The target is a bacterial carrier domain-containing protein.

Target sequence: MEQPLILEIIQDTFDSLQRVGLLENRVITDDNTILLGAGSPLDSIGFVTFITELEDRVVSQGDAPDFALVLSEIHDFNADAKHLTTGTLAKYIGHATGKTETPE

Starting nanobody, numbered sequentially along the chain: QVQLQESGGGLVQAGGSLRLSCAASAAINDHTVAGWYRQAPGKERAAAAAADGGESKPAADSVKGRFTISRDNAKNTVYLQMNSLKPEDTAVYYCAAMDLELMGGIYWGQGTQVTVSS

The two are predicted to dock like this:
Amino acid sequence: MEQPLILEIIQDTFDSLQRVGLLENRVITDDNTILLGAGSPLDSIGFVTFITELEDRVVSQGDAPDFALVLSEIHDFNADAKHLTTGTLAKYIGHATGKTETPE
Amino acid sequence: QVQLQESGGGLVQAGGSLRLSCAASAAINDHTVAGWYRQAPGKERAAAAAADGGESKPAADSVKGRFTISRDNAKNTVYLQMNSLKPEDTAVYYCAAMDLELMGGIYWGQGTQVTVSS
Repeated sequence: MEQPLILEIIQDTFDSLQRVGLLENRVITDDNTILLGAGSPLDSIGFVTFITELEDRVVSQGDAPDFALVLSEIHDFNADAKHLTTGTLAKYIGHATGKTETPE
Repeated sequence: QVQLQESGGGLVQAGGSLRLSCAASAAINDHTVAGWYRQAPGKERAAAAAADGGESKPAADSVKGRFTISRDNAKNTVYLQMNSLKPEDTAVYYCAAMDLELMGGIYWGQGTQVTVSS
């Protein structure tokens, strides 16, 4: 899955959380938005809801029907990163959905 | 491995009430965030309500004041009380949970149908 599409899906998921009342203000997604912990716009309920809806949106693209977001796998993929951010998450999604390409 | 099973769905007249239950096969703790999600025909699955060990939030303005999430950790069960039901609430309702301490994935139930007739 290409990075521009992944970032669009991430933005759509933030917009969904605002629309449903879990975020007060619109979050504009860039590579550096912190998703968990200090500096995040999300509390624990918001974070889990965000991850849950994001997984559904990625699966709905149809290219990776077995795709799942697992926090320990994201953490291990980005082991040198200080924070889980929209950028580190997008890189993980690109890697994980690229591995499910149809064999030649 | 946590398994979730929803119950309490069915057919109800507009203005009626239903209480959905989500039974978990393993303990629900203070680091577990659980929620209810719904998918109407032709729509994306979206959050209806969510809670952790100490706080609950309704998820949508259209359900504000009508849906209440609660948890009973002693029974490993999460509830969704749905009041003043409208035909627009017709959907498959799913329970889902994540344990933030274990850093795992999302556990989904199989869903329960709620149909609100006018």

All structures and effects on binding described here are computed predictions, not measurements.

The first design puts proline in place of Ile106 in the binder's CDR3, and predicted binding is weaker. Isoleucine rests against the target's helical Ile51 and Thr52, whereas proline only grazes target residues 69 to 71. The backbone hydrogen bond to the target's Leu71 also shifts from binder Gly104 to Gly105, suggesting that the rigid ring displaces the loop. The starting nanobody remains the template, the best design so far and the base for further mutations.

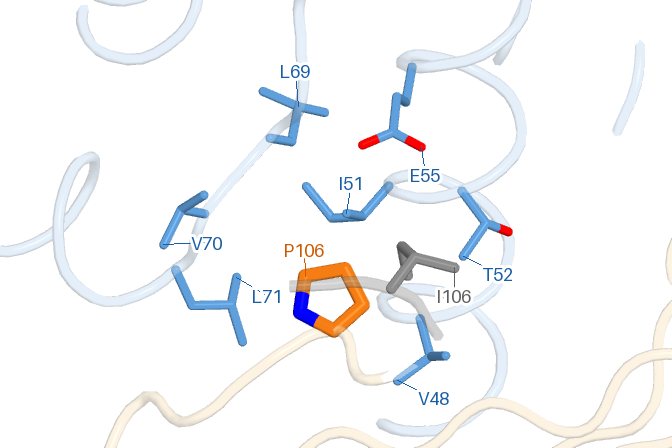
Proline (orange) in place of Ile106 (gray), with target residues including Ile51, Thr52 and Leu71 in blue. Dashes in these pictures mark polar contacts in a single prediction; the discussion ignores those that don't recur across predictions.

With glutamine in place of Ala50 in CDR2 and leucine in place of Gly104 in CDR3, the modelled interaction gets weaker. Glutamine makes fuller contact with the target's Ile45 than alanine does, but position 104 loses its backbone hydrogen bond to the target's Leu71. That loss may outweigh the added packing, although the two mutations cannot be judged separately.

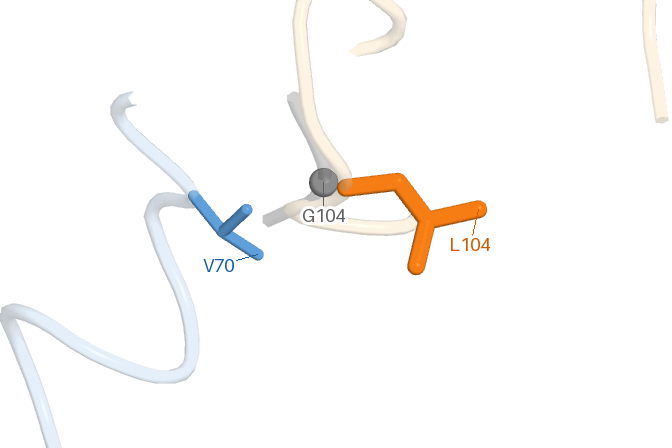
Leucine in place of Gly104, beside the target's Val70.

Leucine in place of Ala51 in CDR2, again with leucine in place of Gly104, makes predicted binding far weaker. In the template, Ala51 only brushes the target's Ile45, while Gly104 bonds to the target's backbone. The variant cannot be placed reliably on the target, so its contacts cannot show which mutation matters.

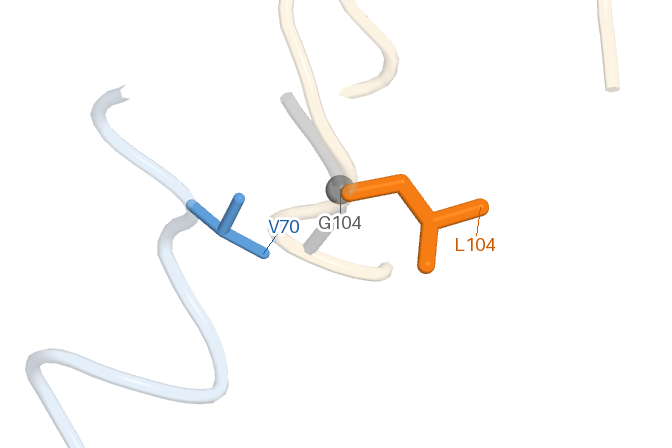
Leucine in place of Gly104 near the target's Val70, overlaid on the template's pose.

Asparagine in place of Gly104, on its own, is expected to reduce affinity sharply. No dependable binding arrangement emerges. Since glycine bonds to the target's Leu71 through its main chain, asparagine may favor a loop shape that disrupts this pairing.

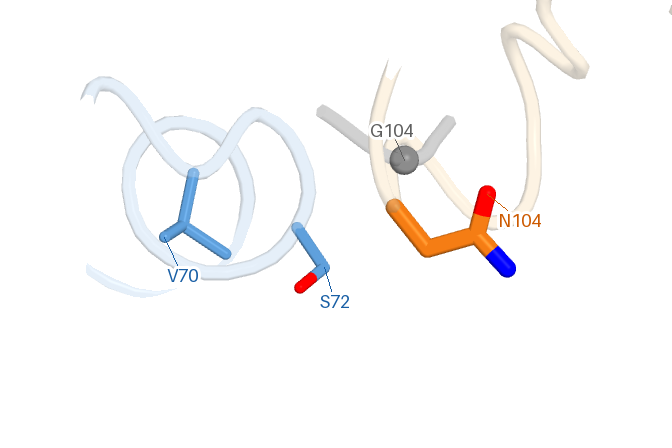
Asparagine in place of Gly104, with the target's Val70 and Ser72.

A design with isoleucine in place of Met98 and valine in place of Ile106, both in CDR3, is far less likely to bind, by the model. The original side chains together cover the target's Val48, Ile51, Thr52 and Leu71. Both replacements are hydrophobic too, so the problem may be shape or reach, but the new contacts are uncertain.

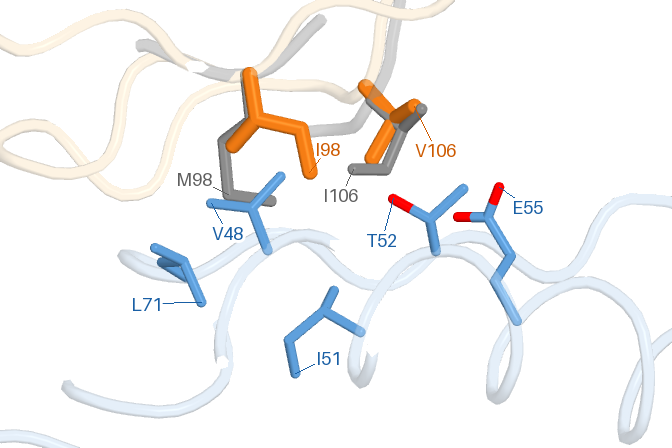
Isoleucine in place of Met98 and valine in place of Ile106, overlaid on the template's pose near the target's Val48, Ile51, Thr52 and Leu71.

Pairing isoleucine in place of Met98 with arginine in place of Gly104 has a strongly negative predicted effect. Both original residues engage the target's Leu71, and no trustworthy pose shows what replaces those contacts. Branched isoleucine may fit less well than flexible methionine, though arginine could also be responsible.

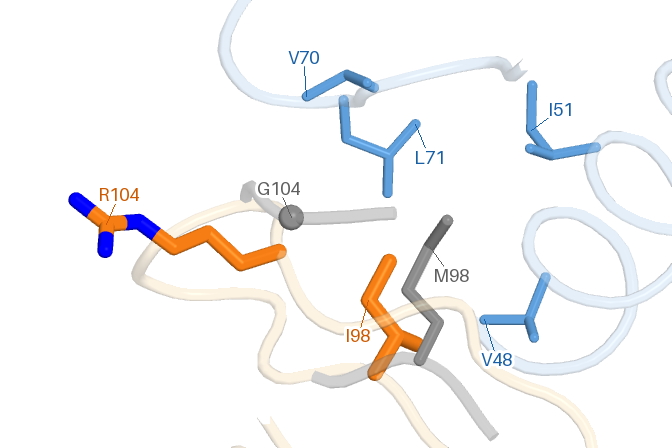
Isoleucine in place of Met98 and arginine in place of Gly104, with the target's Val48, Ile51, Val70 and Leu71.

Valine in place of Ile106, alone, leaves predicted binding about the same, and the template keeps isoleucine. The shorter side chain holds on to the target's Thr52 but gives up Ile51, a contact that appears dispensable here. This points to the Met98 mutation as the likelier cause of the drop when the two are combined, although it is never tested alone.

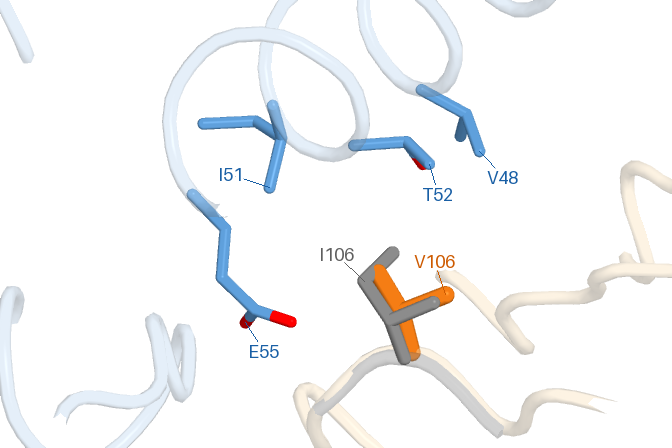
Valine in place of Ile106, with the target's Val48, Ile51, Thr52 and Glu55.

With threonine in place of Gly104, the modelled interaction gets stronger, and this design becomes the template. The backbone hydrogen bond to the target's Leu71 survives, and the binder's framework Tyr37 gains a hydrogen bond to the target's Thr52. Position 104 therefore has room for a side chain. Threonine, which unlike asparagine, leucine or arginine branches close to the backbone, may favor the extended shape that suits main-chain pairing.

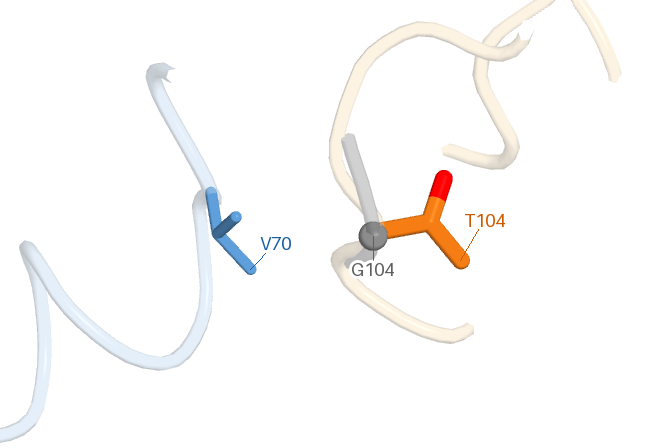
Threonine in place of Gly104, beside the target's Val70.

Tyrosine in place of Leu100 in CDR3 is expected to reduce affinity greatly. Leucine lies against the target's Ser44, Phe47 and Val48, a largely nonpolar stretch of helix. The variant's placement is uncertain, but a larger ring with a polar tip plausibly fits this patch poorly.

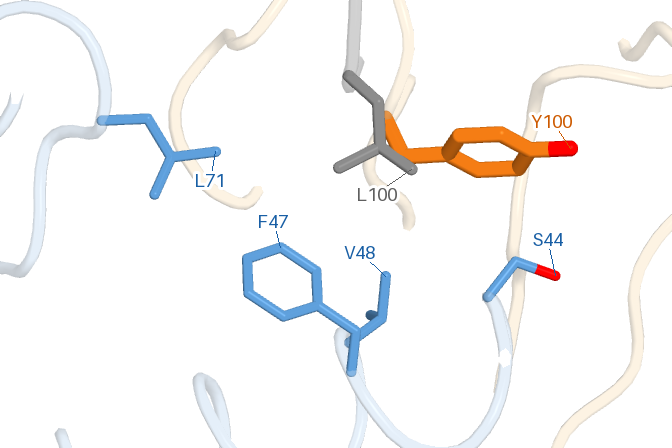
Tyrosine in place of Leu100, with the target's Ser44, Phe47, Val48 and Leu71.

Phenylalanine in place of Gly105 in CDR3 makes predicted binding much weaker. Glycine only skims the target's Leu69 and Val70, and the variant yields no credible complex. Despite those hydrophobic neighbors, the loop may need glycine's small size or backbone freedom.

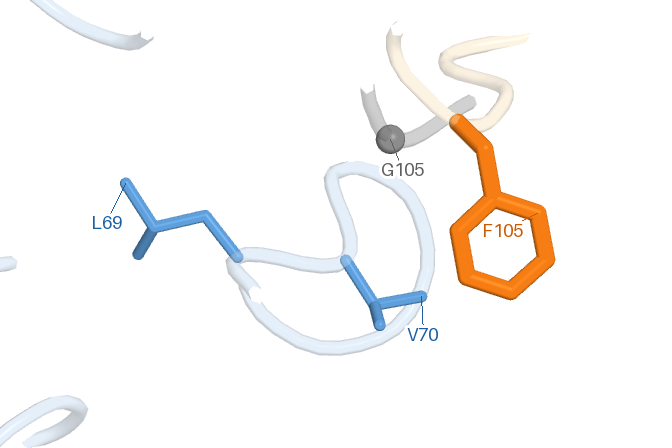
Phenylalanine in place of Gly105, with the target's Leu69 and Val70.

For leucine in place of Val33 in CDR1, the predicted effect is strongly negative. Valine nestles against the target's Ser44, Ile45 and Val48. Leucine's contacts cannot be established, but so large a response to one added carbon suggests a tight fit against the helix.

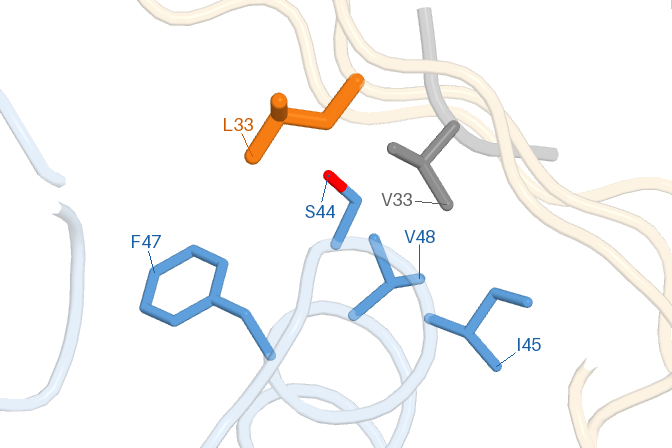
Leucine in place of Val33, with the target's Ser44, Ile45, Phe47 and Val48.

With tyrosine in place of Gly105, the nanobody is much less likely to bind, by the model. Glycine's light contact with the target's Leu69 and Val70 gives way to an unresolved pose. The result matches phenylalanine's, implicating the ring's bulk or the loss of glycine more than the hydroxyl.

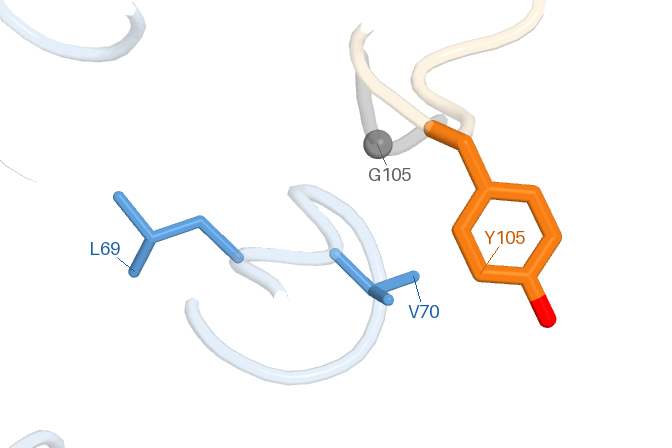
Tyrosine in place of Gly105, with the target's Leu69 and Val70.

Threonine in place of Asn29 in CDR1, together with glycine in place of Glu55 in CDR2, is expected to enhance affinity, and both mutations enter the template. Position 29 has no persistent target contact before or after. The binder's Glu55 sits near the target's Asp43, so removing it plausibly relieves repulsion between negative charges, though neither mutation is tested alone.

Nearby contacts also shift. The binder's Pro58 now meets the target's Ile45, and its Asp61 meets the target's Val20. Meanwhile, binder Asp52 loses its hydrogen bond to the target's Ser44, and binder Lys57 loses its salt bridge to the target's Asp43 and its packing against Ile45.

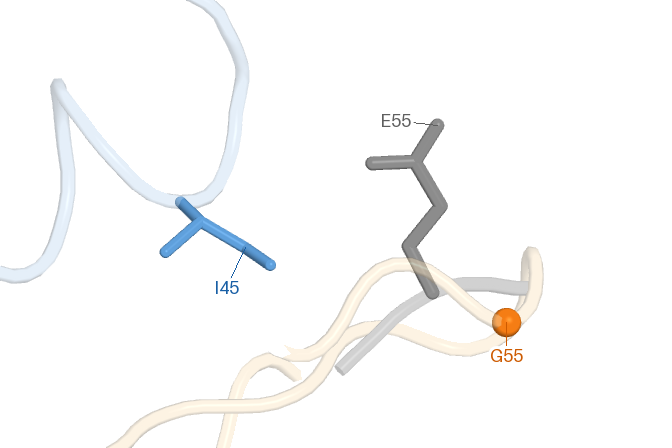
Glycine in place of the binder's Glu55, with the target's Ile45.

Tryptophan in place of Asp52 in CDR2 makes the modelled interaction far weaker. In the template, aspartate lies against the target's Ile45. The much larger indole may crowd the helix, although the variant's position is too uncertain to confirm this.

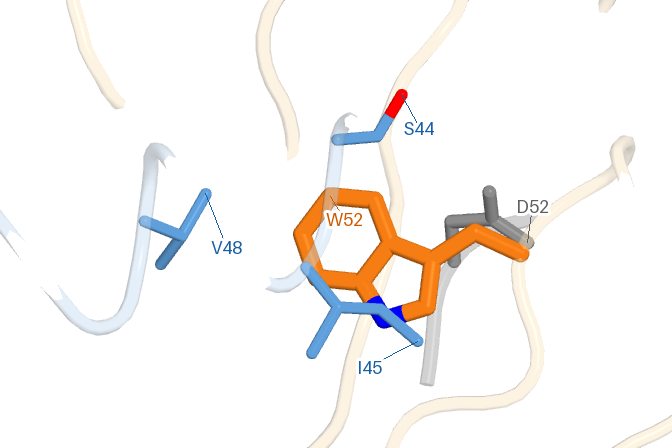
Tryptophan in place of Asp52, with the target's Ser44, Ile45 and Val48.

Arginine in place of Pro58 in CDR2 has a positive predicted effect and joins the template. Proline contacts only the target's Ile45. Arginine keeps that contact, lies along the target's Leu22, hydrogen bonds to its backbone and forms a salt bridge with the target's Asp43. Binder Asp52 also recovers its hydrogen bond to the target's Ser44. A long nonpolar stem with a positive tip seems well matched to this mixed hydrophobic and acidic site.

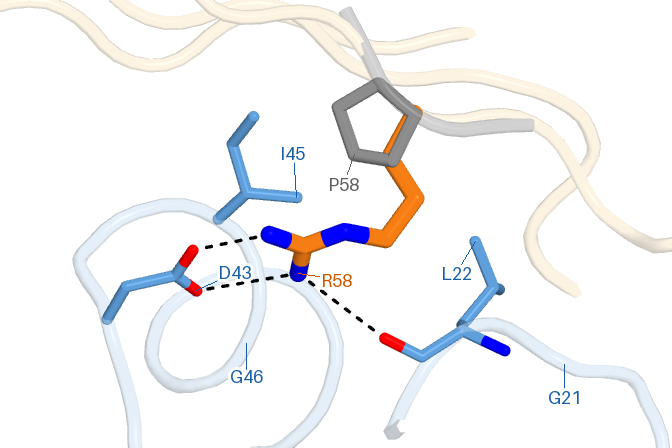
Arginine in place of Pro58, with the target's Gly21, Leu22, Asp43, Ile45 and Gly46.

With threonine in place of Ile106, predicted binding is essentially unchanged, so the template stays. Isoleucine touches the target's Ile51, Thr52 and Glu55, while threonine keeps only Thr52 and adds a hydrogen bond to it. The binder's Tyr37 loses its own bond to that residue, and its Leu100 loses contact with the target's Ser44, so gains and losses may cancel.

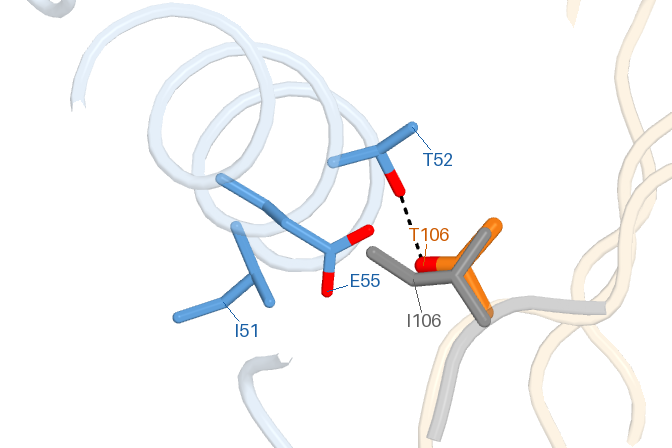
Threonine in place of Ile106, with the target's Ile51, Thr52 and Glu55.

Phenylalanine in place of Ile106 is expected to reduce affinity markedly. The ring still meets the target's Ile51 and Thr52 and trades Glu55 for Val48, so the contacts do not explain the drop. Given the tolerance for valine and threonine, but not proline, this position may prefer a compact side chain branched at the beta carbon.

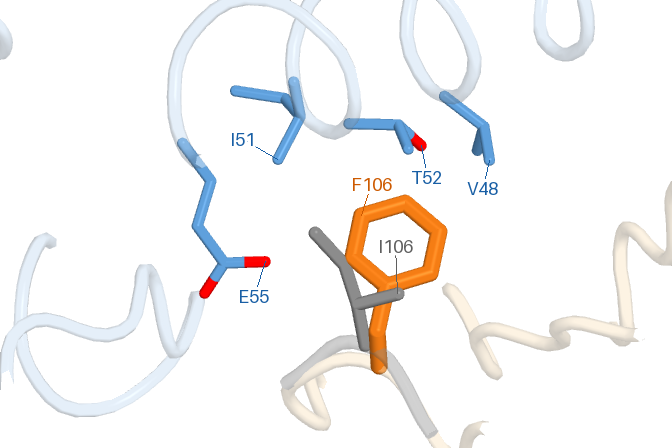
Phenylalanine in place of Ile106, with the target's Val48, Ile51, Thr52 and Glu55.

Arginine in place of Lys57 in CDR2 has a roughly neutral predicted effect and is not kept. Both side chains are positive and only graze the target's Ile45, so the swap appears to offer nothing new.

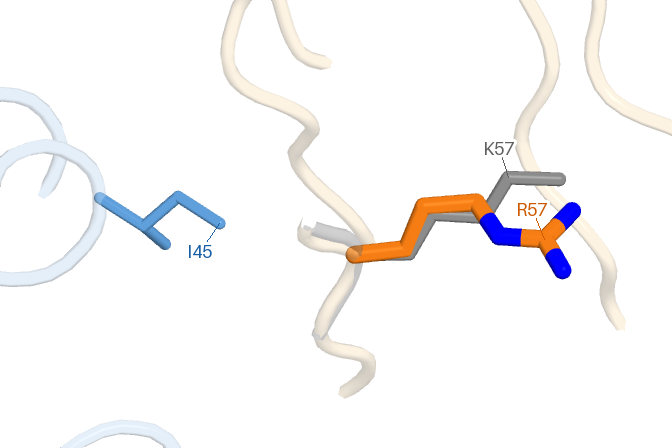
Arginine in place of Lys57, with the target's Ile45.

The best design carries threonine in place of Asn29, glycine in place of Glu55, arginine in place of Pro58 and threonine in place of Gly104. Its predicted binding is far stronger than the starting nanobody's, and its interface is modelled with confidence.

Final sequence: QVQLQESGGGLVQAGGSLRLSCAASAAITDHTVAGWYRQAPGKERAAAAAADGGGSKRAADSVKGRFTISRDNAKNTVYLQMNSLKPEDTAVYYCAAMDLELMTGIYWGQGTQVTVSS

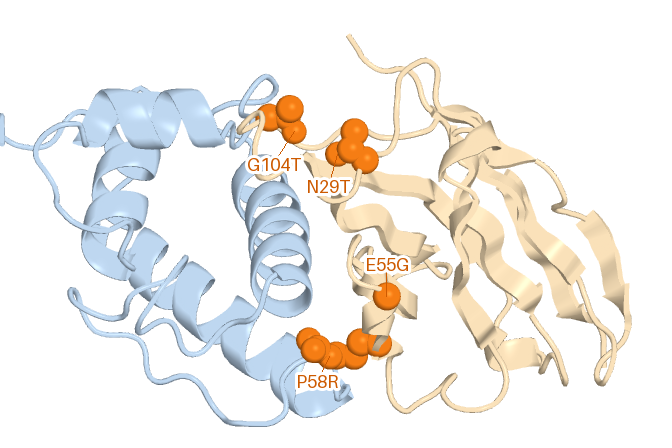
The whole final complex, with the target pale blue, the binder pale orange and side chains that differ from the start as orange spheres.

The predictions favor a binder that covers the target's helix from Ser44 to Thr52 with closely fitting nonpolar side chains: valine at 33, methionine at 98 and leucine at 100, with isoleucine, valine or the more polar threonine at 106. Binder Met103 and Thr104 pair with the backbone of the target's Ser72 and Leu71, and threonine is the preferred residue among those tried at 104. The framework contributes contacts that no mutation tests: Tyr37 and Trp108 meet the target's Thr52, Glu44 and Arg45 form salt bridges with the target's Arg57 and Asp56, and the backbones of Ala47 and Asp61 bond to the target's Glu53 and Val20.

Near the target's Asp43, the predictions favor arginine at binder position 58 and, less certainly, no negative charge at 55. They disfavor aromatic replacements at binder positions 52, 100, 105 and 106, as well as leucine at 33, asparagine at 104, proline at 106 and probably isoleucine at 98. Overall, they favor preserving the snug core and backbone pairing while matching charge at the edge of the interface.